Side-chain preferences of a minibinder for a Citrobacter freundii glycerophosphotransferase family protein

A lone arginine stood at one end of the site studied here, a largely helical surface of mixed nonpolar and charged residues on a CDP-glycerol glycerophosphotransferase family protein from Citrobacter freundii. A script introduced mutations into a 73-residue minibinder, each time starting from the best design so far. Binding was never measured, and all structures and effects described here were computed.

Target sequence, possibly a single domain: MNNSPAVDHRLYQVLAQTSRKKTKNKKRILFFDRDAFADNTKYLYLHMVKNPQLECIWCTWNEAVYDMLQKHHLPVHLLVKNNDETINLLLEAQIAIFCVNPHHSLHKNWSYFACLEGAKHIQLWHGISVKNLVMLPTY

Starting binder: MKVFEITVSKDYEKKVSKHFKKSSLVKVLDENGDLLFSFDASSDKDLDFMADFVEDLVDDGIDFTLKIIEREN

Predicted complex (target, then binder):
């Protein structure tokens, strides 16, 4: 039986409101990709993780990506459904960085996307150089 | 069915109690003596109370954690 979207919508609203009000961990920056460790998000993560003043964590649903990053001693969190550690990690994040549309990166669990509504969202456009976006004047 | 649980350290008990004397909030102690507040996610009334409660906790500088308890059927 299909559940009502209104129930999921109310859950989303409550989590999003909680996220917008909760005090953030100023050092915490979370990185997301669909199912890979790839793209501009990977390059930015590898650059930023070198800064000891930041808590840069790669968040993935993919156990193979999780295991690979663990073996290389890189900060990583495995996303699993209905996980209290994940909820509170997301609720307290200062910045969330996505390779593609954030909705698509977390589509499988939109309640986790709601937990990130209070974080600053940075989306790295697929196929568009970040340098070109930053350096492009109004010309 | 979903239930939201907010956990607040027992060290804040007086501050929380003085600030939140609403009859619909149910206080429960966990195994550590920390305060648990439960909200029925299917109840608009409970969700409104939760929103107000979170705002009050933040305004008072009270840290908290959140659980979502999901039951099948």
């Amino acid at each position: 039986m299909n559940n009502s979207p209104a129930v999921d919508h109310r859950l989303y609203q409550v989590l999003a409101q909680t996220s917008r009000k909760k005090t953030k961990n100023k050092k915490r920056i979370l990185f997301f990709d669909r199912d890979a460790f790839a793209d501009n998000t990977k390059y930015l993560y590898l650059h930023m993780v070198k800064n000891p003043q930041l808590e840069c964590i790669w968040c993935t649903w993919n156990e193979a990506v999780y295991d690979m990053l663990q073996k290389h001693h890189l900060p990583v969190h495995l996303l699993v459904k209905n996980n209290d550690e994940t909820i509170n990690l997301l609720l307290e994040a200062q910045i969330a960085i996505f390779c593609v549309n954030p909705h698509h990166s977390l589509h499988k669990n939109w309640s986790y996307f709601a937990c990130l509504e209070g974080a600053k969202h940075i989306q790295l456009w697929h196929g568009i150089s970040v340098k070109n976006l930053v350096m492009l004047p109004t010309y | 069915m979903k239930v939201f649980e907010i956990t607040v350290s027992k060290d804040y008990e007086k501050k929380v109690s003085k600030h939140f004397k609403k009859s619909s909030l149910v206080k429960v102690l966990d195994e550590n003596g920390d305060l648990l507040f439960s909200f029925d996610a299917s109840s608009d009334k409970d969700l409104d109370f939760m929103a107000d409660f979170v705002e009050d906790l933040v305004d008072d500088g009270i840290d908290f954690t959140l659980k979502i308890i999901e039951r099948e059927n």

The first mutant combined F4W, in the binder's first strand, with T65H, in its fourth, and was predicted to be deleterious. Neither it nor the starting design could be placed reliably on the target, so no contact could explain the difference.

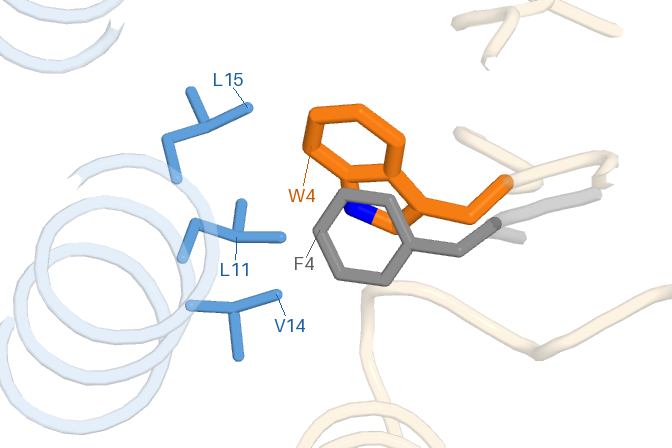
F4W near target L11, V14 and L15, with the old side chain in gray, the new one in orange and target residues in blue. In every panel, a dashed line is a polar contact in that particular model; only those that persist from model to model count as bonds in the text.

With V58D, in the binder's second helix, predicted affinity fell. The mutation exchanged a nonpolar side chain for an acidic one, but the binding mode remained uncertain and the cause could not be traced.

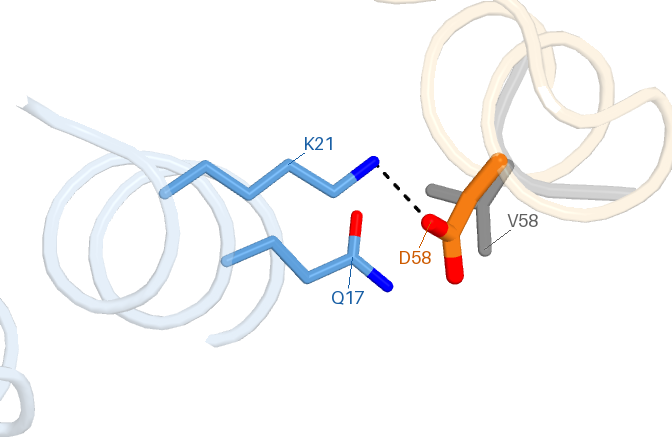
V58D with target Q17 and K21, the old binder superposed on the new pose.

The loop mutation F64H, paired with K67R in the fourth strand, weakened the modelled interaction. Again there was no dependable complex to interpret, and the starting design was retained.

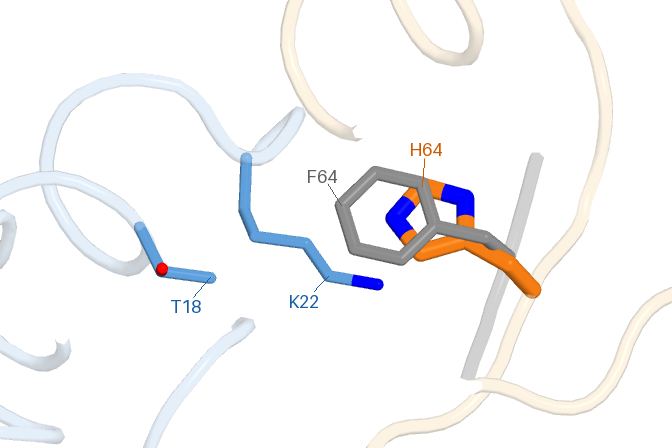
F64H with target T18 and K22.

F4L produced a large rise in predicted affinity. The binder now adopted a well-defined pose, with its L4 resting against target L11. Leucine kept the position hydrophobic while replacing a rigid ring with a smaller, more flexible group, which may have fitted the target helix more easily. This mutant became the best design so far.

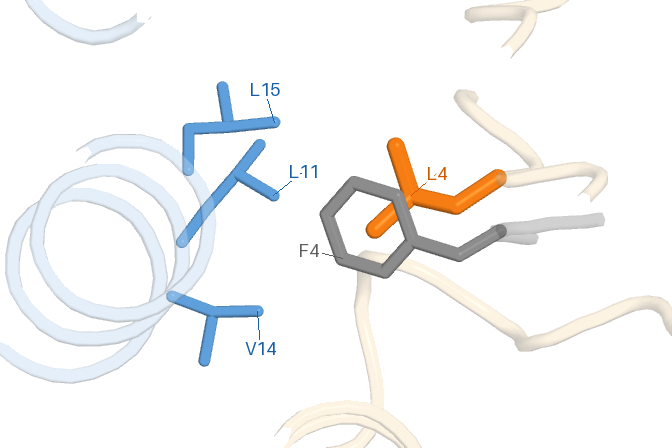
F4L with target L11, V14 and L15.

Together, V58H and the fourth-strand mutation I68A were predicted to be neutral. Histidine preserved the valine's contact with target K21 and added a hydrogen bond to that residue's backbone. Alanine gave up the isoleucine's packing against target L15 and I87, although its backbone hydrogen-bonded to target D84, and binder L4 lost touch with target L11. Polar gains may have offset nonpolar losses. Neither mutation was kept.

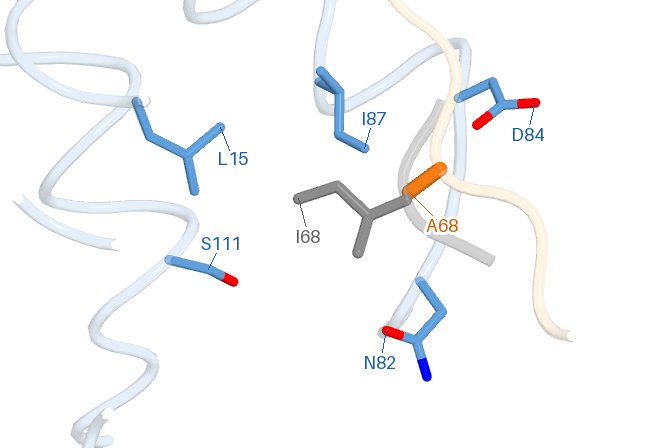
I68A with target L15, N82, D84, I87 and S111.

The modelled interaction grew weaker with K2L, in the first strand, and F64W. Position 2 only grazed the target in either form, and tryptophan reproduced the phenylalanine's packing on target T18 and K22 and its backbone hydrogen bond to the latter. Elsewhere, binder D44 and V54 lost contact with target R10 and T18, respectively. The larger ring may have shifted the binder, but its effect was not tested alone.

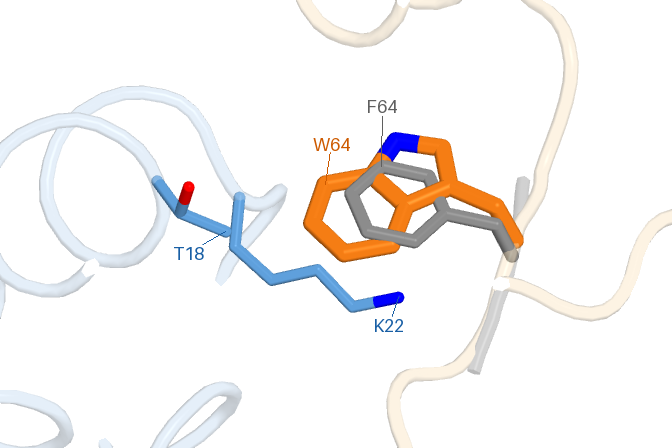
F64W with target T18 and K22.

A41H, in a binder loop, was predicted to be deleterious. The alanine had lain against target L11; histidine kept that contact, reached target R10 and hydrogen-bonded to target D8. However, binder D44, L47 and V54 lost their packing on target R10, L11 and T18, respectively, while other contacts formed. The added bulk apparently rearranged the interface at a cost that the hydrogen bond did not repay.

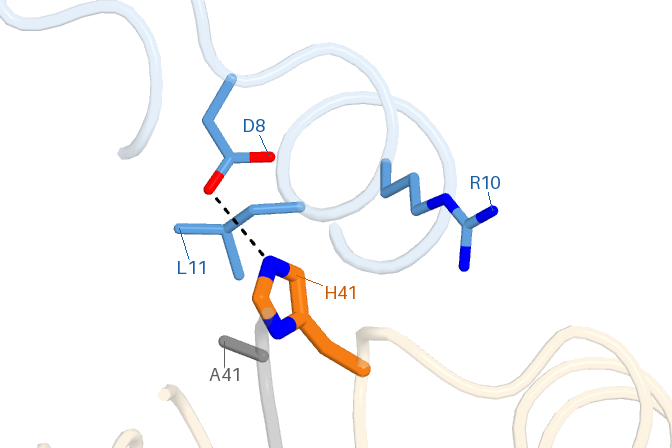
A41H with target D8, R10 and L11.

Predicted affinity rose when E55D, in the second helix, was combined with T65K. The glutamate had only brushed target Q17 and K21, whereas the shorter aspartate packed against target K21 and formed a salt bridge with it. Lysine kept the threonine's contact with target N88 and paired with target E92, despite lying near the positive target K22. Charge complementarity probably explained the gain, although the two contributions could not be separated. Both mutations were carried forward.

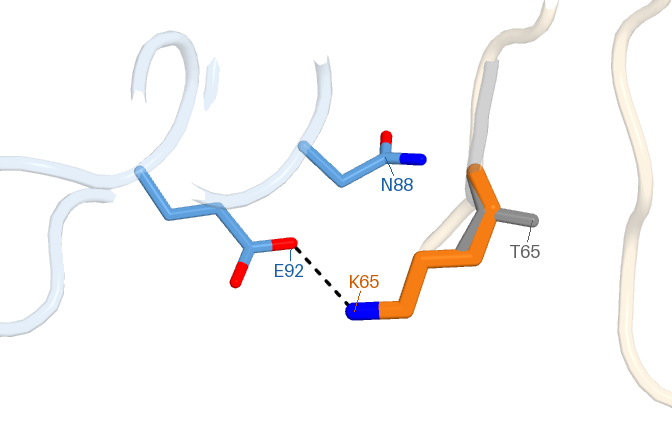
T65K with target N88 and E92.

A mutant carrying the loop mutation S42I along with V58Q suffered a large fall in predicted affinity. The serine had made no consistent contact, and the valine had rested on target K21. The mutant no longer had a reliable pose, leaving it unclear which change was responsible.

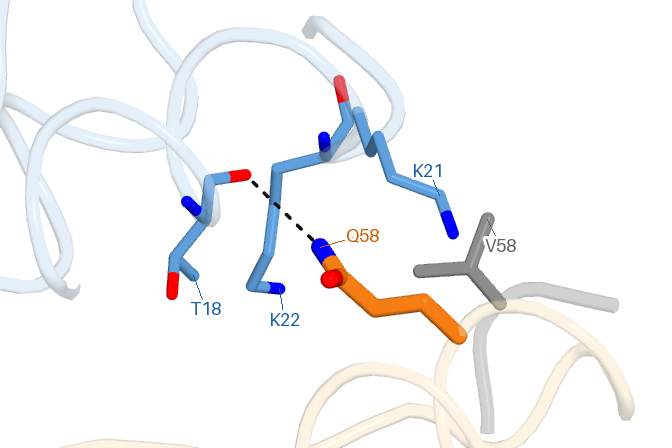
V58Q with target T18, K21 and K22.

L4N was predicted to be strongly deleterious. The leucine had packed against target L11, and with asparagine the binder could no longer be positioned with confidence. Because the two side chains are similar in size, the result suggested that this position needed nonpolar character as well as a suitable shape.

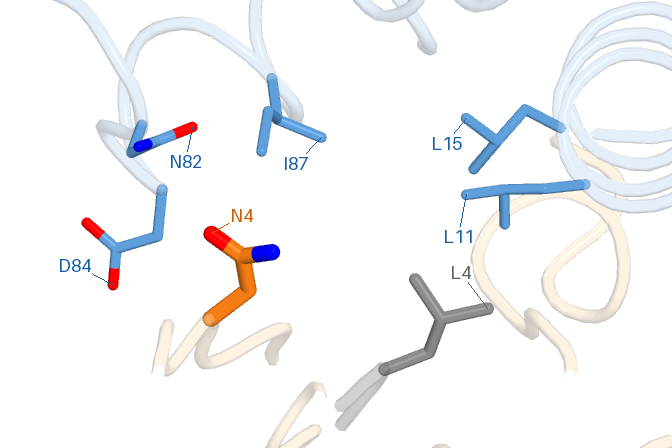
L4N, superposed on the earlier design's pose, with target L11, L15, N82, D84 and I87.

A51L, in the second helix, and I68M together strengthened the modelled interaction. Leucine packed against target V14 and Q17, which alanine had scarcely reached, while methionine preserved the contacts with target L15 and I87. Binder D44 gained a salt bridge to target R10, binder L47 shifted from target L11 to V14, and binder V54 from target T18 to K21. Fuller coverage of the target helix was a plausible cause, though neither mutation was isolated here. This became the best design so far.

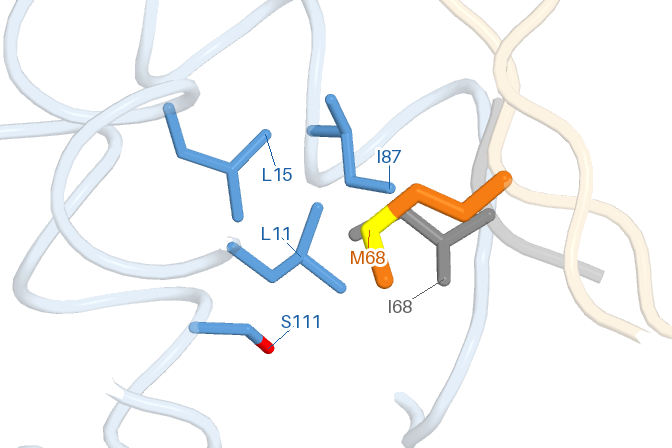
I68M with target L11, L15, I87 and S111.

Combining L4I with L51F lowered predicted affinity. Isoleucine touched target V14 in place of L11, and phenylalanine extended the contacts of position 51 to target K21. Binder K2 gained a salt bridge to target D8, but binder D48 lost its bridge to target R10 and binder L66 left target L91. Both mutations preserved hydrophobicity, so altered shape was the likelier problem.

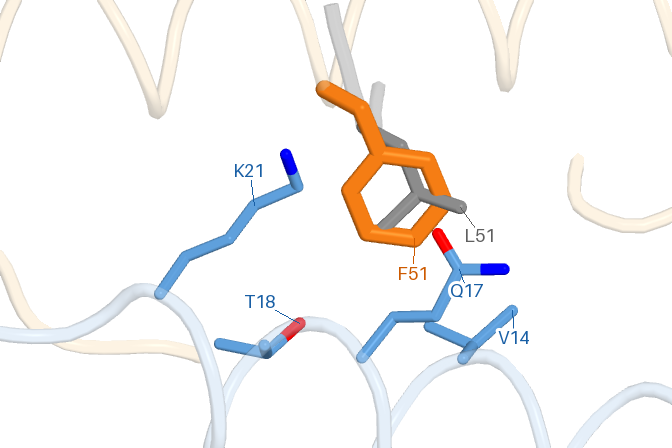
L51F with target V14, Q17, T18 and K21.

With K2R and the fourth-strand mutation L66A, the modelled interaction became much weaker. Position 2 remained peripheral. Alanine still hydrogen-bonded to target N88 through its backbone but lost the leucine's packing on target I87 and L91. The contacts of binder L4 and L51 with target L11 and V14 also disappeared, as did the salt bridge made by binder D44. Loss of a hydrophobic anchor seemed the more likely cause, although K2R could not be excluded.

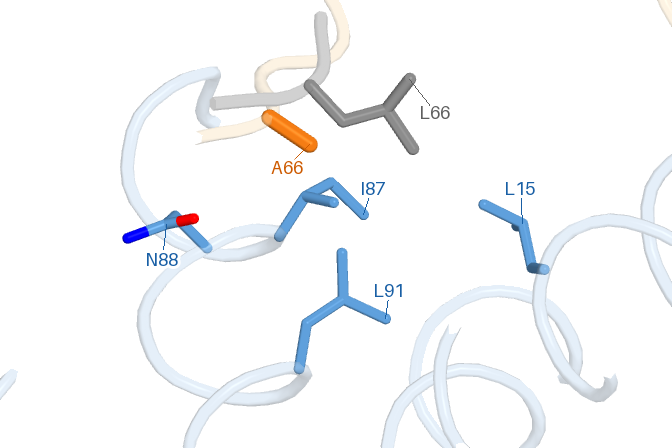
L66A with target L15, I87, N88 and L91.

Predicted affinity fell with L51S. Serine hydrogen-bonded to target K21 but gave up the leucine's packing on target V14 and Q17. This single mutation supported the inference that covering the helix surface was worth more here than a small polar contact.

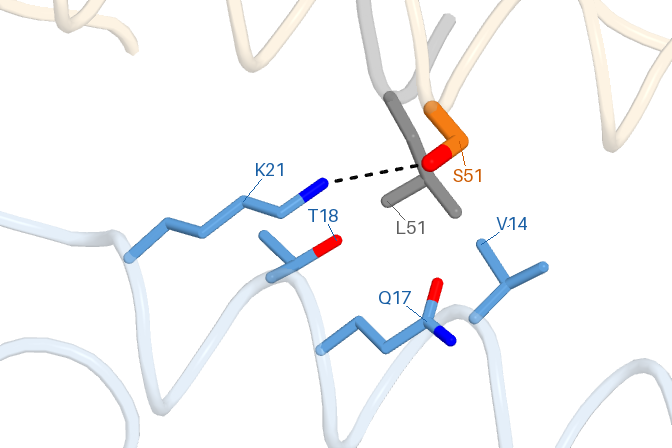
L51S with target V14, Q17, T18 and K21.

The pairing of D48S, in the second helix, with K67Y was predicted to be deleterious. Serine lost the aspartate's salt bridge to target R10 and found no steady partner, while tyrosine lay against target D84 as lysine had. New backbone hydrogen bonds from binder S42 and M68 evidently did not compensate. The missing bridge was the clearest explanation, but removing a positive charge near the target's aspartate may have contributed.

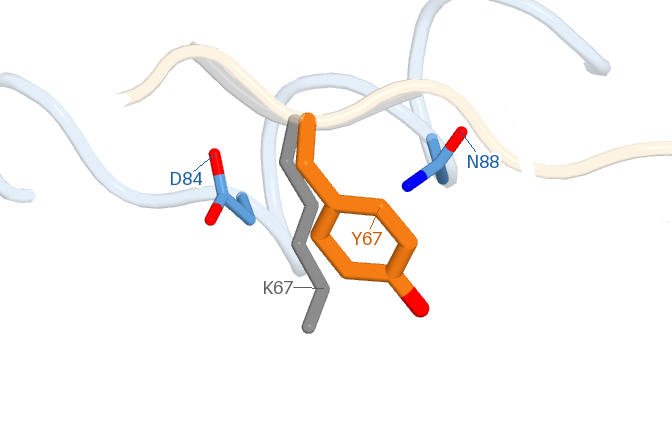
K67Y with target D84 and N88.

L4V together with D55Y weakened the modelled interaction. The shorter valine hardly reached target L11, and tyrosine still touched target K21 but could not form the aspartate's salt bridge. Binder D44 also lost its bridge to target R10. Either mutation could have accounted for the decline.

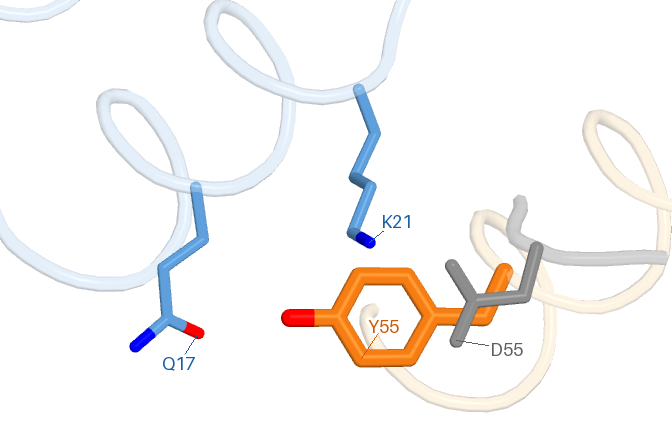
D55Y with target Q17 and K21.

The best design overall carried F4L, A51L, E55D, T65K and I68M. Its predicted affinity was far higher than that of the starting design, and its interface was modelled with confidence.

Final binder: MKVLEITVSKDYEKKVSKHFKKSSLVKVLDENGDLLFSFDASSDKDLDFMLDFVDDLVDDGIDFKLKMIEREN

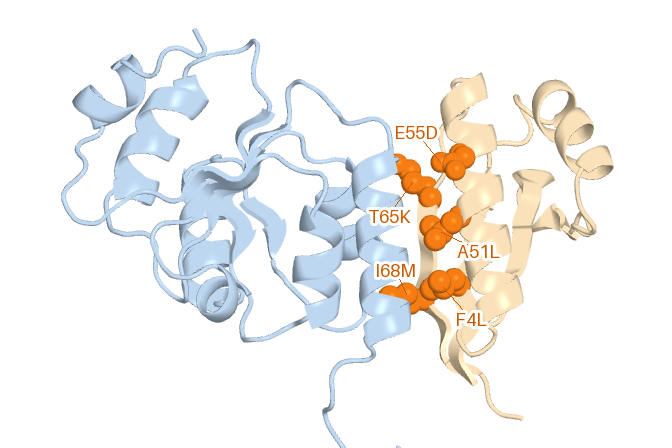
The final complex, with the target in pale blue, the binder in pale orange and the side chains that differ from the start as orange spheres.

The predictions favored a hydrophobic center bordered by complementary charges. Single mutations gave the firmest support to leucine at binder position 4, against target L11, and at position 51, against target V14 and Q17. Binder L47 and M50 also covered target V14, F64 rested on target T18 and K22, and L66 and M68 supplied long nonpolar side chains to the patch formed by target L15, I87 and L91. Around this center, with evidence only from modelled contacts and paired mutations, the preference was for acidic residues at binder positions 44 and 48 facing target R10, at 55 facing target K21 and at 63 facing target K22, and for lysine at 65 facing target E92. The predictions argued against aromatic or polar residues at position 4, serine at 51 and histidine at 41, and, less directly, against shortening L66 or removing the acids at 48 and 55.